A phenylalanine on a surface loop of the DNA repair enzyme Endonuclease III offered its ring to a 92-residue helical minibinder. The site also took in a glycine-rich loop and a helix bearing a leucine among polar and charged side chains. All structures and binding effects described here, however plausible, were computed rather than measured.

Target sequence: MKRASKRITKERVHKICGILNQTYSTEYKCYLNYETPWQLLFATILSAQCTDERVNQVTEKLFVKYPTLEAFAHADLKEMEQDIYSTGFYKNKAKNLILCAGQLLERHQGQVPDRLEDLVQLAGVGRKTANVIRGNIFHEPSIVVDTHVKRISRLLYLTKNEDPVKIEQDLMKVLPREQWILYNIQIITHGRSICIARRPKCGECPLQTVCPSCEV

Starting binder sequence: MSLEELKERYKKVLKEEAEKQGYDLEDLLKEVEESSREENREQIKFLIKQYTSYLEYEEKKPEKDKKIIKMLKESLEINKKKLEIAEEMIAQ

Backbone model:
């Protein structure tokens, strides 16, 4: 059995990106519905462990019921929980929406901030959510490192780090800038369908020839 | 102690916390079991860190917002409990 090189070479990186682009969508598109930056922020908070389709069904009514940041900040917690129940983890998410709205009003004059350091101080907003906002609203792309990106990037030997911030830095040095947003989306899809943590489907994996961890 | 015995013990603990905070017990049990997944466990760790920092910020204010502080403290309590139980389930 022939294993791919563990080295980070321009040729192997180009092959990885090419295979990902041939296998998965190359269209970056935000599937969350929104009219304002804070609506996207709240939809993204709701999207944790939830499909974009389910979030859009919820926000269709939610943003009519709560049309302003003030409405969210002063919302009744139990009522908010019921309004977003179907998105899961609804007690945490309800608190995040109410607290985040208050933070935007108190600290940011009702505006969603553009700096990563400011975004990650907002309730329910981590680096993944912040990078969605920065990419879609502020056009500052970065590589979102979730559990799929972390695991698979290590299996592909594109990073040896375990810390998401260091992994992001490693990937930004290696991947072409135009691949950064796509890589996150494509690797999440890959991790859910082929390179499954518990039982990777290496026999069906399109990355067999460039993956040093392939178990065929 | 078996995994099933451990789960039963923590279900009793979670029942008390659910009543205290107005949770539906089945929803809380589902959230705890879902929290055993790495993605969800990391999310709870992140929320705990973020809410701890937020609470420190609010408690430094000369005029404190009691409603916000109560919400943060209650959230920290339940999320720390969920995380503790989820991590013990994984260790089995």
């Amino acid at each position: 059995m022939k294993r791919a090189s563990k080295r980070i070479t321009k040729e192997r990186v180009h092959k990885i990106c090419g295979i990902l682009n041939q296998t998965y969508s190359t269209e970056y598109k935000c599937y969350l519905n929104y009219e304002t930056p804070w609506q996207l922020l709240f939809a993204t908070i709701l999207s944790a462990q939830c499909t974009d389709e389910r979030v859009n069904q919820v926000t269709e009514k939610l943003f009519v019921k709560y049309p302003t940041l003030e409405a969210f900040a002063h919302a009744d917690l139990k009522e908010m929980e019921q309004d977003i129940y179907s998105t899961g983890f609804y007690k945490n998410k309800a608190k995040n929406l109410i607290l985040c709205a208050g933070q935007l009003l108190e600290r940011h004059q009702g505006q969603v901030p553009d700096r990563l350091e400011d975004l990650v101080q907002l309730a329910g907003v981590g680096r993944k959510t912040a990078n969605v906002i920065r990419g879609n609203i502020f056009h500052e792309p970065s590589i979102v490192v979730d559990t799929h990106v972390k695991r698979i990037s290590r299996l592909l030997y594109l990073t040896k780090n375990e810390d998401p911030v260091k992994i992001e830095q490693d990937l930004m040095k290696v991947l072409p800038r135009e691949q950064w947003i796509l890589y996150n989306i494509q690797i999440i899809t890959h991790g859910r369908s082929i390179c499954i943590a518990r039982r990777p489907k290496c026999g069906e994996c399109p990355l067999q020839t460039v993956c040093p961890s392939c178990e065929v | 102690m078996s995994l099933e015995e451990l789960k039963e013990r923590y279900k009793k603990v979670l029942k008390e916390e659910a009543e205290k905070q107005g949770y539906d017990l089945e929803d809380l049990l589902k959230e705890v079991e879902e929290s055993s997944r790495e993605e969800n466990r990391e999310q709870i760790k992140f929320l705990i860190k973020q809410y701890t920092s937020y609470l420190e910020y609010e408690e430094k204010k000369p005029e404190k917002d009691k409603k916000i502080i109560k919400m943060l403290k209650e959230s920290l309590e339940i999320n720390k409990k969920k995380l503790e139980i989820a991590e013990e389930m994984i260790a089995q």

In the starting model, E31 and E34 on binder helix 2 lay against that phenylalanine, target F89. From binder helix 3, Q50 hydrogen-bonded to the backbone of target V120, L122, G124 and V125. Binder Y51 and Y54, joined by I68 and M71 from helix 4, gathered around target L99. Each candidate was made by mutating the best design so far, and mutation positions always refer to the binder.

The first candidate combined Y to E at position 54 with A to V at position 86, and scored far below the starting design. Y54 had rested against target L99 and Q103, while A86 on helix 4 had no lasting contact. No reliable pose emerged, so the contacts could not show which mutation was responsible.

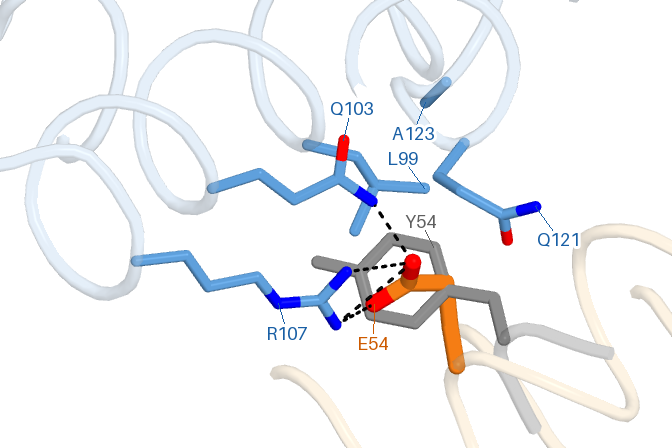
Y to E at position 54 near target L99, Q103 and R107, with the old side chain gray, the new one orange and target residues blue. These views use one predicted model apiece and draw its polar contacts as dashes; the text goes by what most predictions agree on, which may be fewer bonds.

Next came E to D at position 31, F to R at 46, Q to N at 50 and Y to F at 51, with a strongly negative predicted effect. The binder shifted: D31 and R46 formed salt bridges with target K150 and E168, N50 met target H139, and F51 met target I185 and I188. Shorter side chains at 31 and 50 may have fallen short of their original partners.

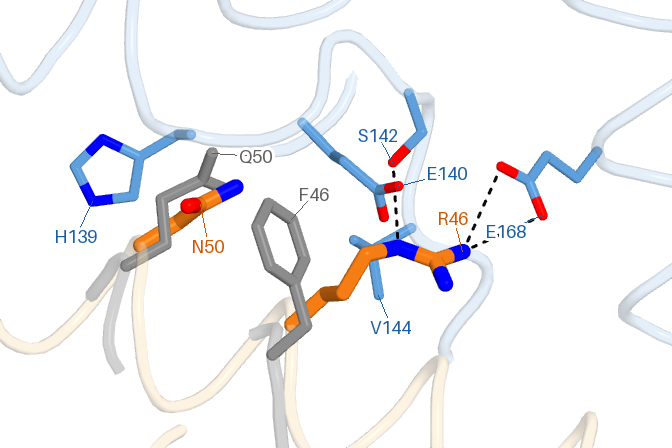
Q to N at position 50 and F to R at 46, designs superimposed, with target H139, S142 and E168.

Together, Q to R at position 21, D to L at 24, E to D at 31 and K to L at 82 were expected to hurt greatly. Only E31 had made substantial contact, with target F89; the others grazed target K91, Y90 and N92. That cast some suspicion on position 31, although the candidate could not be placed reliably.

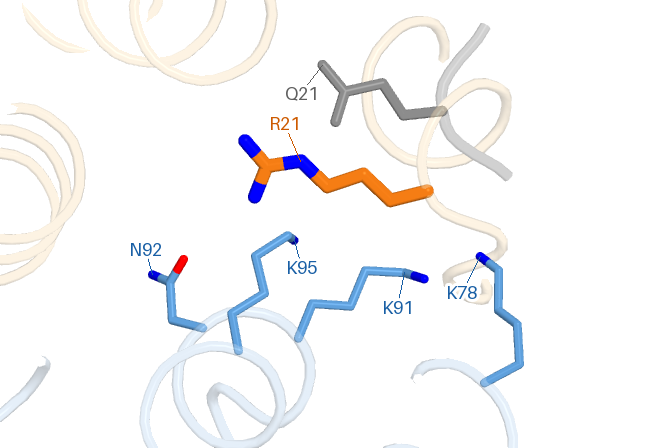
Q to R at position 21, designs superimposed, with target K78, K91, N92 and K95.

A candidate with Q to Y at position 43, Q to R at 50, Y to F at 51 and Y to W at 54 scored far below the start. Helix 3 moved to another surface, where R50 paired with target E168 and W54 lay among nonpolar residues including target V144, I181 and I185. These contacts apparently did not compensate for the lost backbone bonds of Q50 and the packing around target L99.

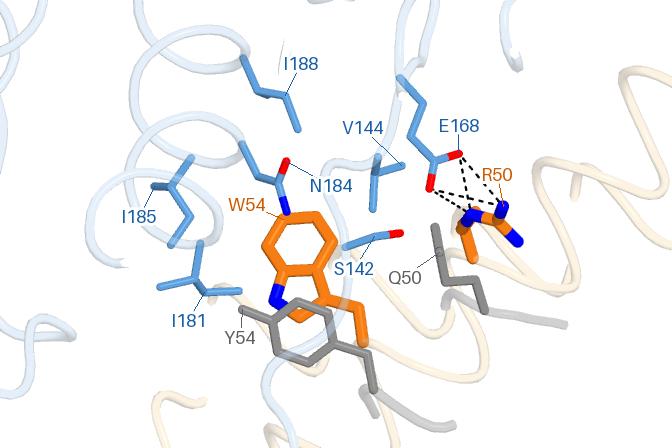
Y to W at position 54 and Q to R at 50, designs superimposed, with target V144, E168, I181 and I185.

For Q to F at position 21 with S to Q at 35, the predicted effect was sharply negative. Q21 on helix 1 had only brushed target K91, as loop residue S35 had target F89. The new pose was uncertain, and such marginal contacts did not explain the drop.

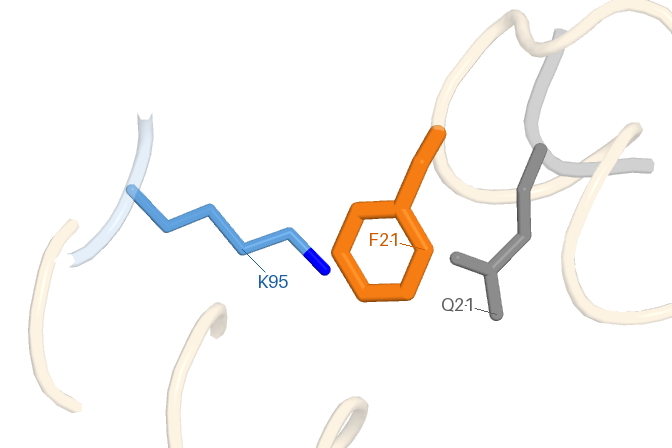
Q to F at position 21, shown with target K95.

The pairing of F to L at position 46 with S to T at 75 was expected to help. On helix 3, the smaller leucine kept contact with target G126 but gave up V125. On helix 4, threonine stayed against target K95 and added a hydrogen bond to it, its methyl group perhaps steadying the hydroxyl. Elsewhere, binder E58 no longer sat near the like charge of target E106, while some packing on target Q103 and R107 was lost. Neither mutation was tested alone, and both were carried forward.

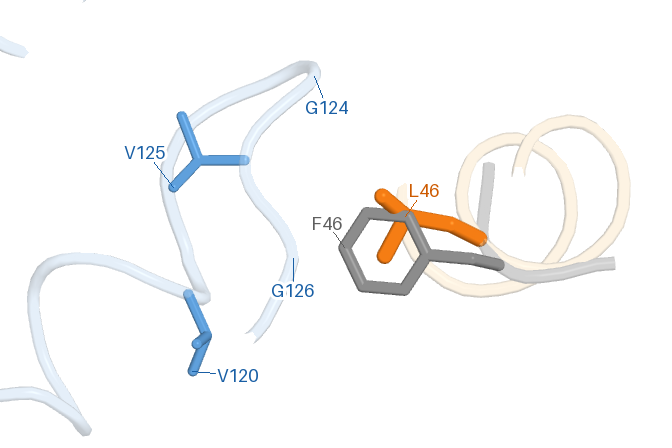
F to L at position 46 beside target V120, G124, V125 and G126.

With D to Y at position 27, E to L at 38, Y to F at 54 and K to R at 82, the next candidate scored below the best design so far. Y27 lay against target Y90 and K91 without the aspartate's hydrogen bonds to Y85 and Y90, and L38 let go of target T147. Lacking a hydroxyl, F54 lost bonds to target Q103 and the backbone of Q121 and A123. Exchanging polar bonds for packing alone may have been the cost.

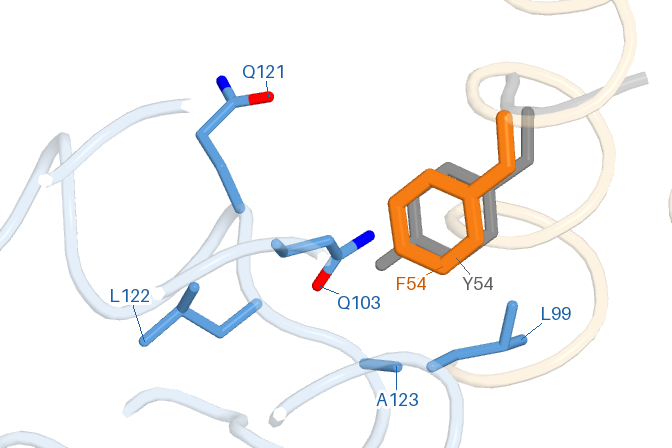
Y to F at position 54 among target L99, Q103, Q121 and A123.

Mutating G to Y at position 22, Y to N at 23, E to F at 31 and N to H at 40 had a large negative predicted effect. Loop residues G22 and Y23 had held target K91, while E31 and N40 had touched target F89. In the altered pose, Y22, N23 and F31 went to target R192 and the region around T147, and H40 had no stable partner. Losing a flexible glycine may have reshaped the binder's loop.

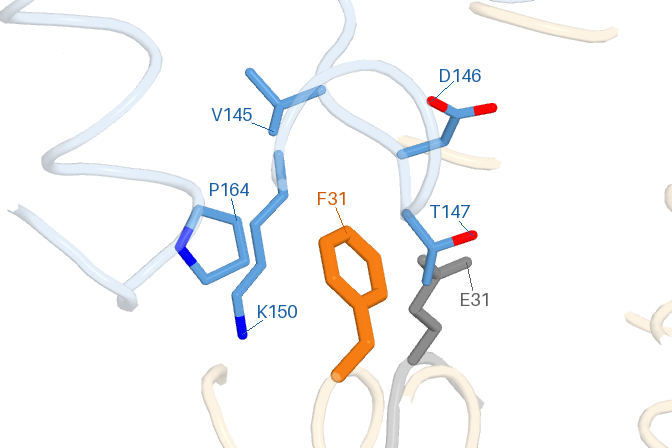
E to F at position 31, designs superimposed, with target V145, T147, K150 and P164.

The set of E to S at position 31, Q to M at 43, L to E at 46 and Y to D at 51 was expected to hurt severely. The pose changed, and none of the new residues engaged the target steadily. Carboxylates are costly to bury, and probably suited neither the spot against target G126 nor the one beside L99.

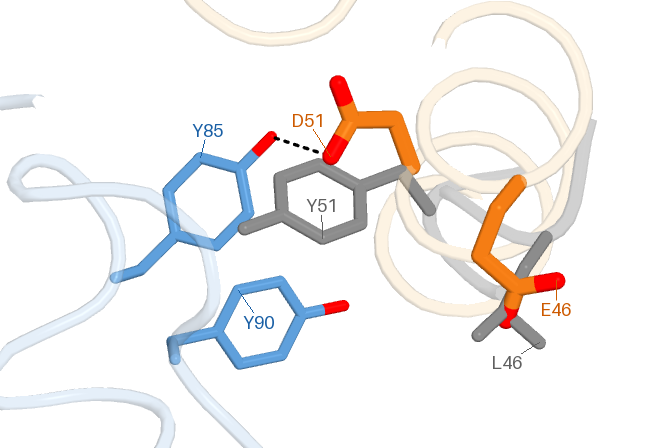
Y to D at position 51 and L to E at 46, designs superimposed, with target Y85 and Y90.

Another candidate carried Q to F at position 21, E to A at 34, S to A at 53 and Y to E at 54, and scored above the best design so far. E54 gave up the tyrosine's contacts with target L99, Q121 and A123, but kept a hydrogen bond to Q103 and gained a salt bridge with R107. A34 settled against target F89, the backbone of F21 bonded to target K78, and position 53 stayed out of contact. Binder Y23 and L28 gained target E81 and K91 respectively, while binder N40 released target Q49.

All four mutations were kept. Charge pairing was a plausible contributor, but E54 and F21 had each appeared in a much poorer candidate, so their value probably depended on the accompanying mutations.

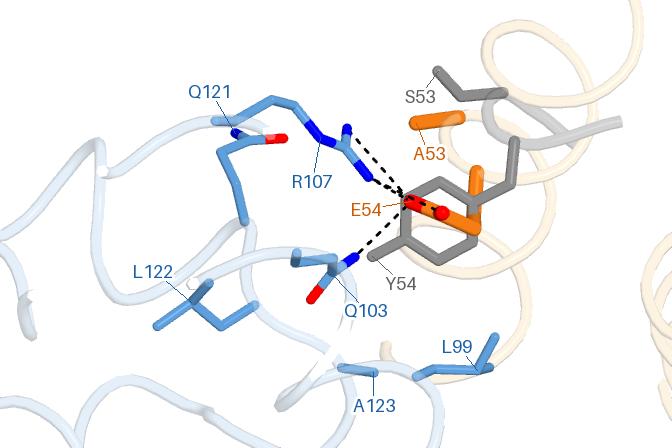
Y to E at position 54 and S to A at 53, with target L99, Q103, R107 and A123.

The predicted effect of N to Q at position 40 with Q to D at 43 was roughly neutral, and neither was retained. Both helix 3 positions had by then lost steady contact, and afterwards D43 merely skimmed target Q49, consistent with a place at the rim. Binder L46 also slipped off target G126 at no evident cost.

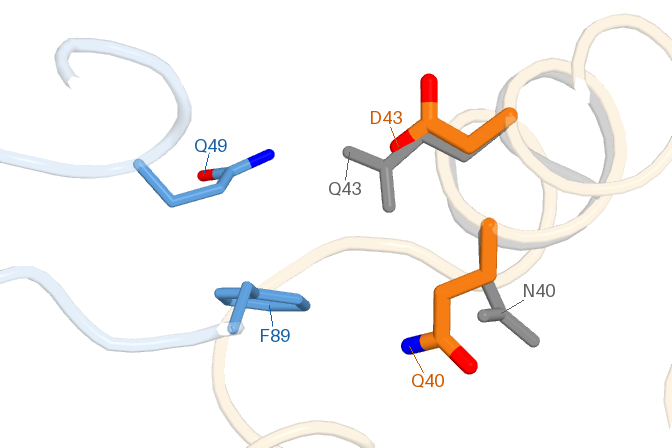
Q to D at position 43 and N to Q at 40, with target Q49 and F89.

Combining Y to F at position 23, Q to N at 50, Y to H at 57 and M to Q at 71 gave a candidate that scored far below the best design so far. The tyrosines had hydrogen-bonded to target E81 and E106, and M71 had covered target K95 and L99. Asparagine at 50 kept the amide but, one carbon shorter, may not have reached the glycine-rich loop. No dependable pose was available to check this.

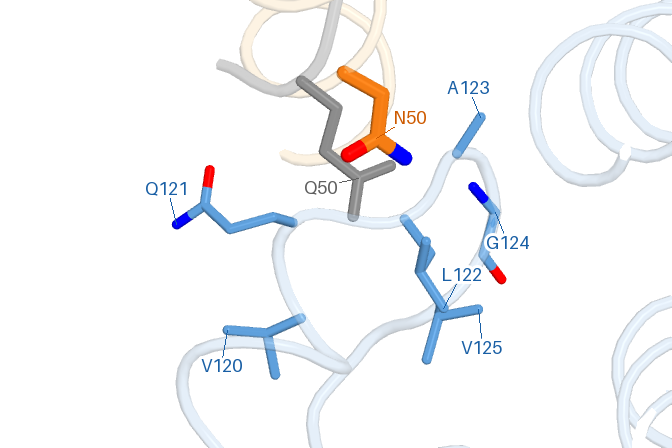
Q to N at position 50, designs superimposed, with target V120, L122, G124 and V125.

Changing D to K at position 24 and S to Q at 35 was expected to make little difference, and was not pursued. Position 24 had no lasting contact with either charge. Q35 traded the serine's hydrogen bond to target Q49 for contact with F89, possibly an even exchange, and binder L46 again left target G126.

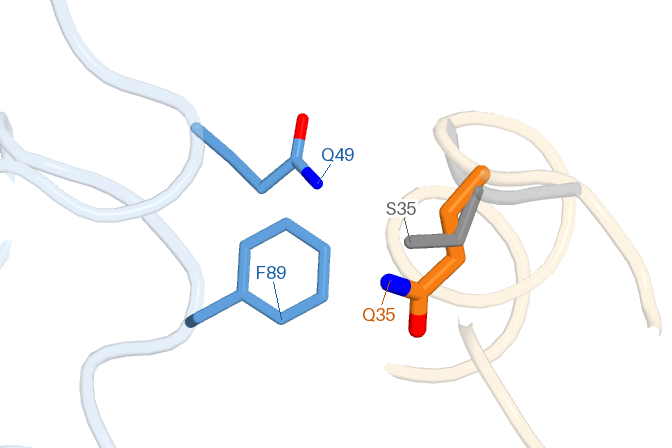
S to Q at position 35 near target Q49 and F89.

When S to Q at position 35 came with E to H at 54, T to S at 75 and L to I at 76, the predicted effect was strongly negative. The binder's placement became uncertain. Histidine could not supply the negative charge that had paired with target R107, and serine might have held target K95 less steadily. These seemed likelier causes than Q35, just tolerated, or position 76, which had lacked a target partner.

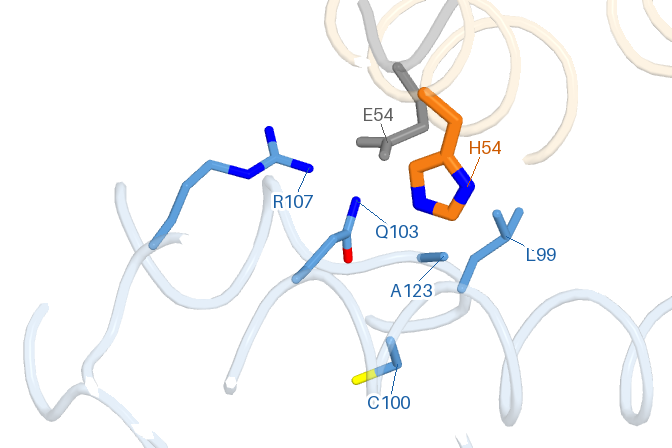
E to H at position 54, designs superimposed, with target L99, Q103 and R107.

A candidate bearing F to M at position 21, E to D at 31, E to M at 42 and Y to Q at 57 scored far below its parent. E31 had bonded to the backbone of target F89 and formed a salt bridge with K91, a span that aspartate might not manage. Y57 had engaged target E106 and R107, F21 had bonded to target K78, and E42 had been free. Without a trustworthy pose, the cause stayed open.

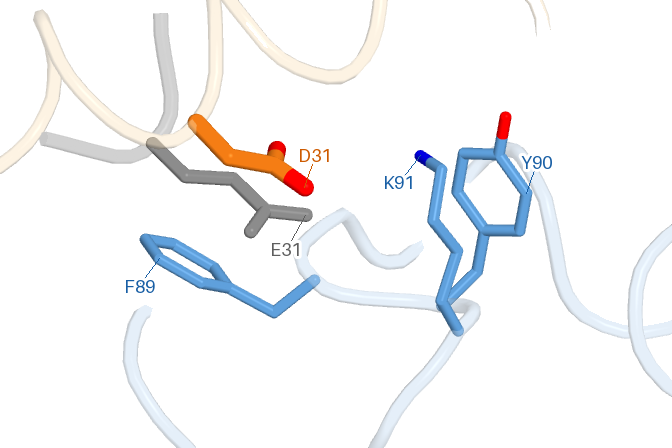
E to D at position 31 beside target F89, Y90 and K91.

The mutations E to Q at positions 31 and 39, Y to Q at 51 and Q to E at 92 were expected to hurt badly. No convincing complex was found. Positions 39 and 92 had been out of contact, which pointed tentatively to the loss of the charge facing target K91 or of the ring lying on target K95 and L99.

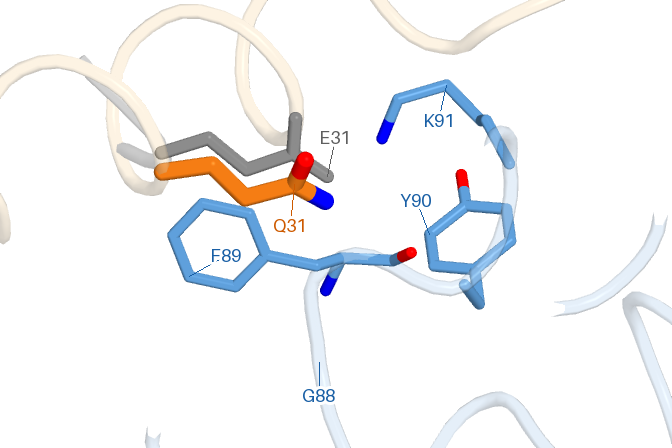
E to Q at position 31, designs superimposed, with target G88, F89, Y90 and K91.

For L to R at position 28 with Y to W at 57, the predicted effect was very negative. L28 on helix 2 had leaned on target K91, where arginine would bring like charges together. Tryptophan was bulkier than Y57 and lacked its hydroxyl for bonding to target E106. Both explanations remained conjecture because the pose was unresolved.

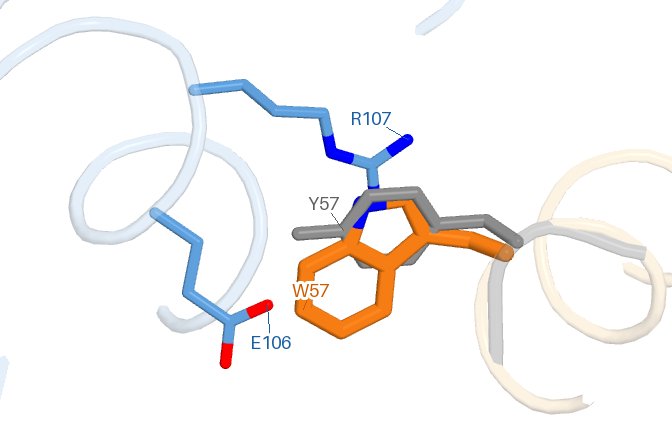
Y to W at position 57, designs superimposed, with target E106 and R107.

With Y to F at position 51 and M to Q at 71, the candidate scored below the best design so far. F51 still lay on target K95 and L99 but lost the hydrogen bond to N96, while the polar Q71 gave up the methionine's packing. Binder F21 and Y23 also lost target K78 and E81, although binder N40 regained target Q49. The hydroxyl, the nonpolar packing or both may have mattered.

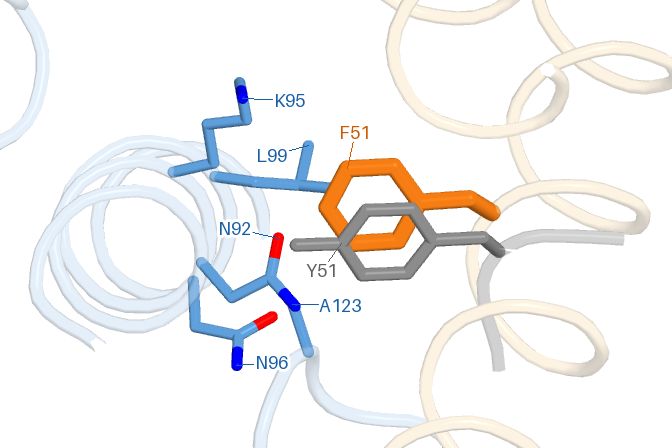
Y to F at position 51 among target N92, K95, N96 and L99.

The best design overall carried Q to F at position 21, E to A at 34, F to L at 46, S to A at 53, Y to E at 54 and S to T at 75. It scored far above the start, and its interface was predicted with confidence.

Final binder sequence: MSLEELKERYKKVLKEEAEKFGYDLEDLLKEVEASSREENREQIKLLIKQYTAELEYEEKKPEKDKKIIKMLKETLEINKKKLEIAEEMIAQ

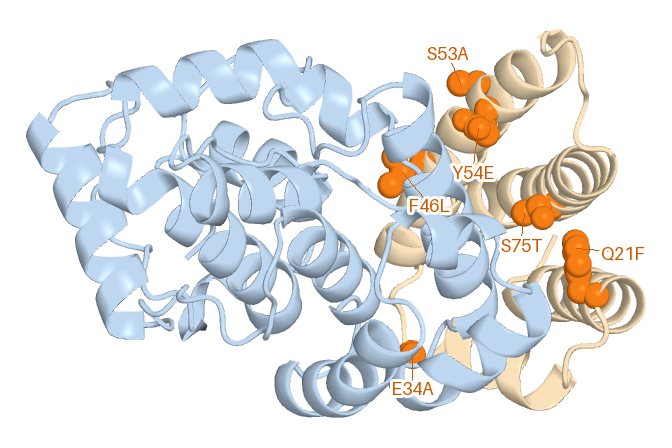
The final complex, with the target pale blue, the binder pale orange and side chains differing from the start as orange spheres.

The predictions favored a binder whose helix 3 presented glutamine at position 50 to the backbone of the target's glycine-rich loop, and tyrosine at 51 to cover target L99 while bonding to N96. Nonpolar M71 and L72 completed that patch, with threonine at 75 bonded to target K95. Further along helix 3, glutamate at 54 and tyrosine at 57 met target Q103, E106 and R107. Around target F89 and K91, the preferred arrangement was a full-length glutamate at 31, a small alanine at 34 and a leucine at 28, flanked by hydrogen bonds from binder Y23 to target E81 and from binder D27 to target Y85 and Y90.

The predictions disfavored shortening the side chains at 31 and 50, removing the charge at 31, replacing the tyrosines at 23, 51 and 57, and putting polar residues at 28 and 71, whereas positions 24, 35, 40 and 43 tolerated some change. Because every candidate carried several mutations, these preferences were inferred from combinations and not established residue by residue.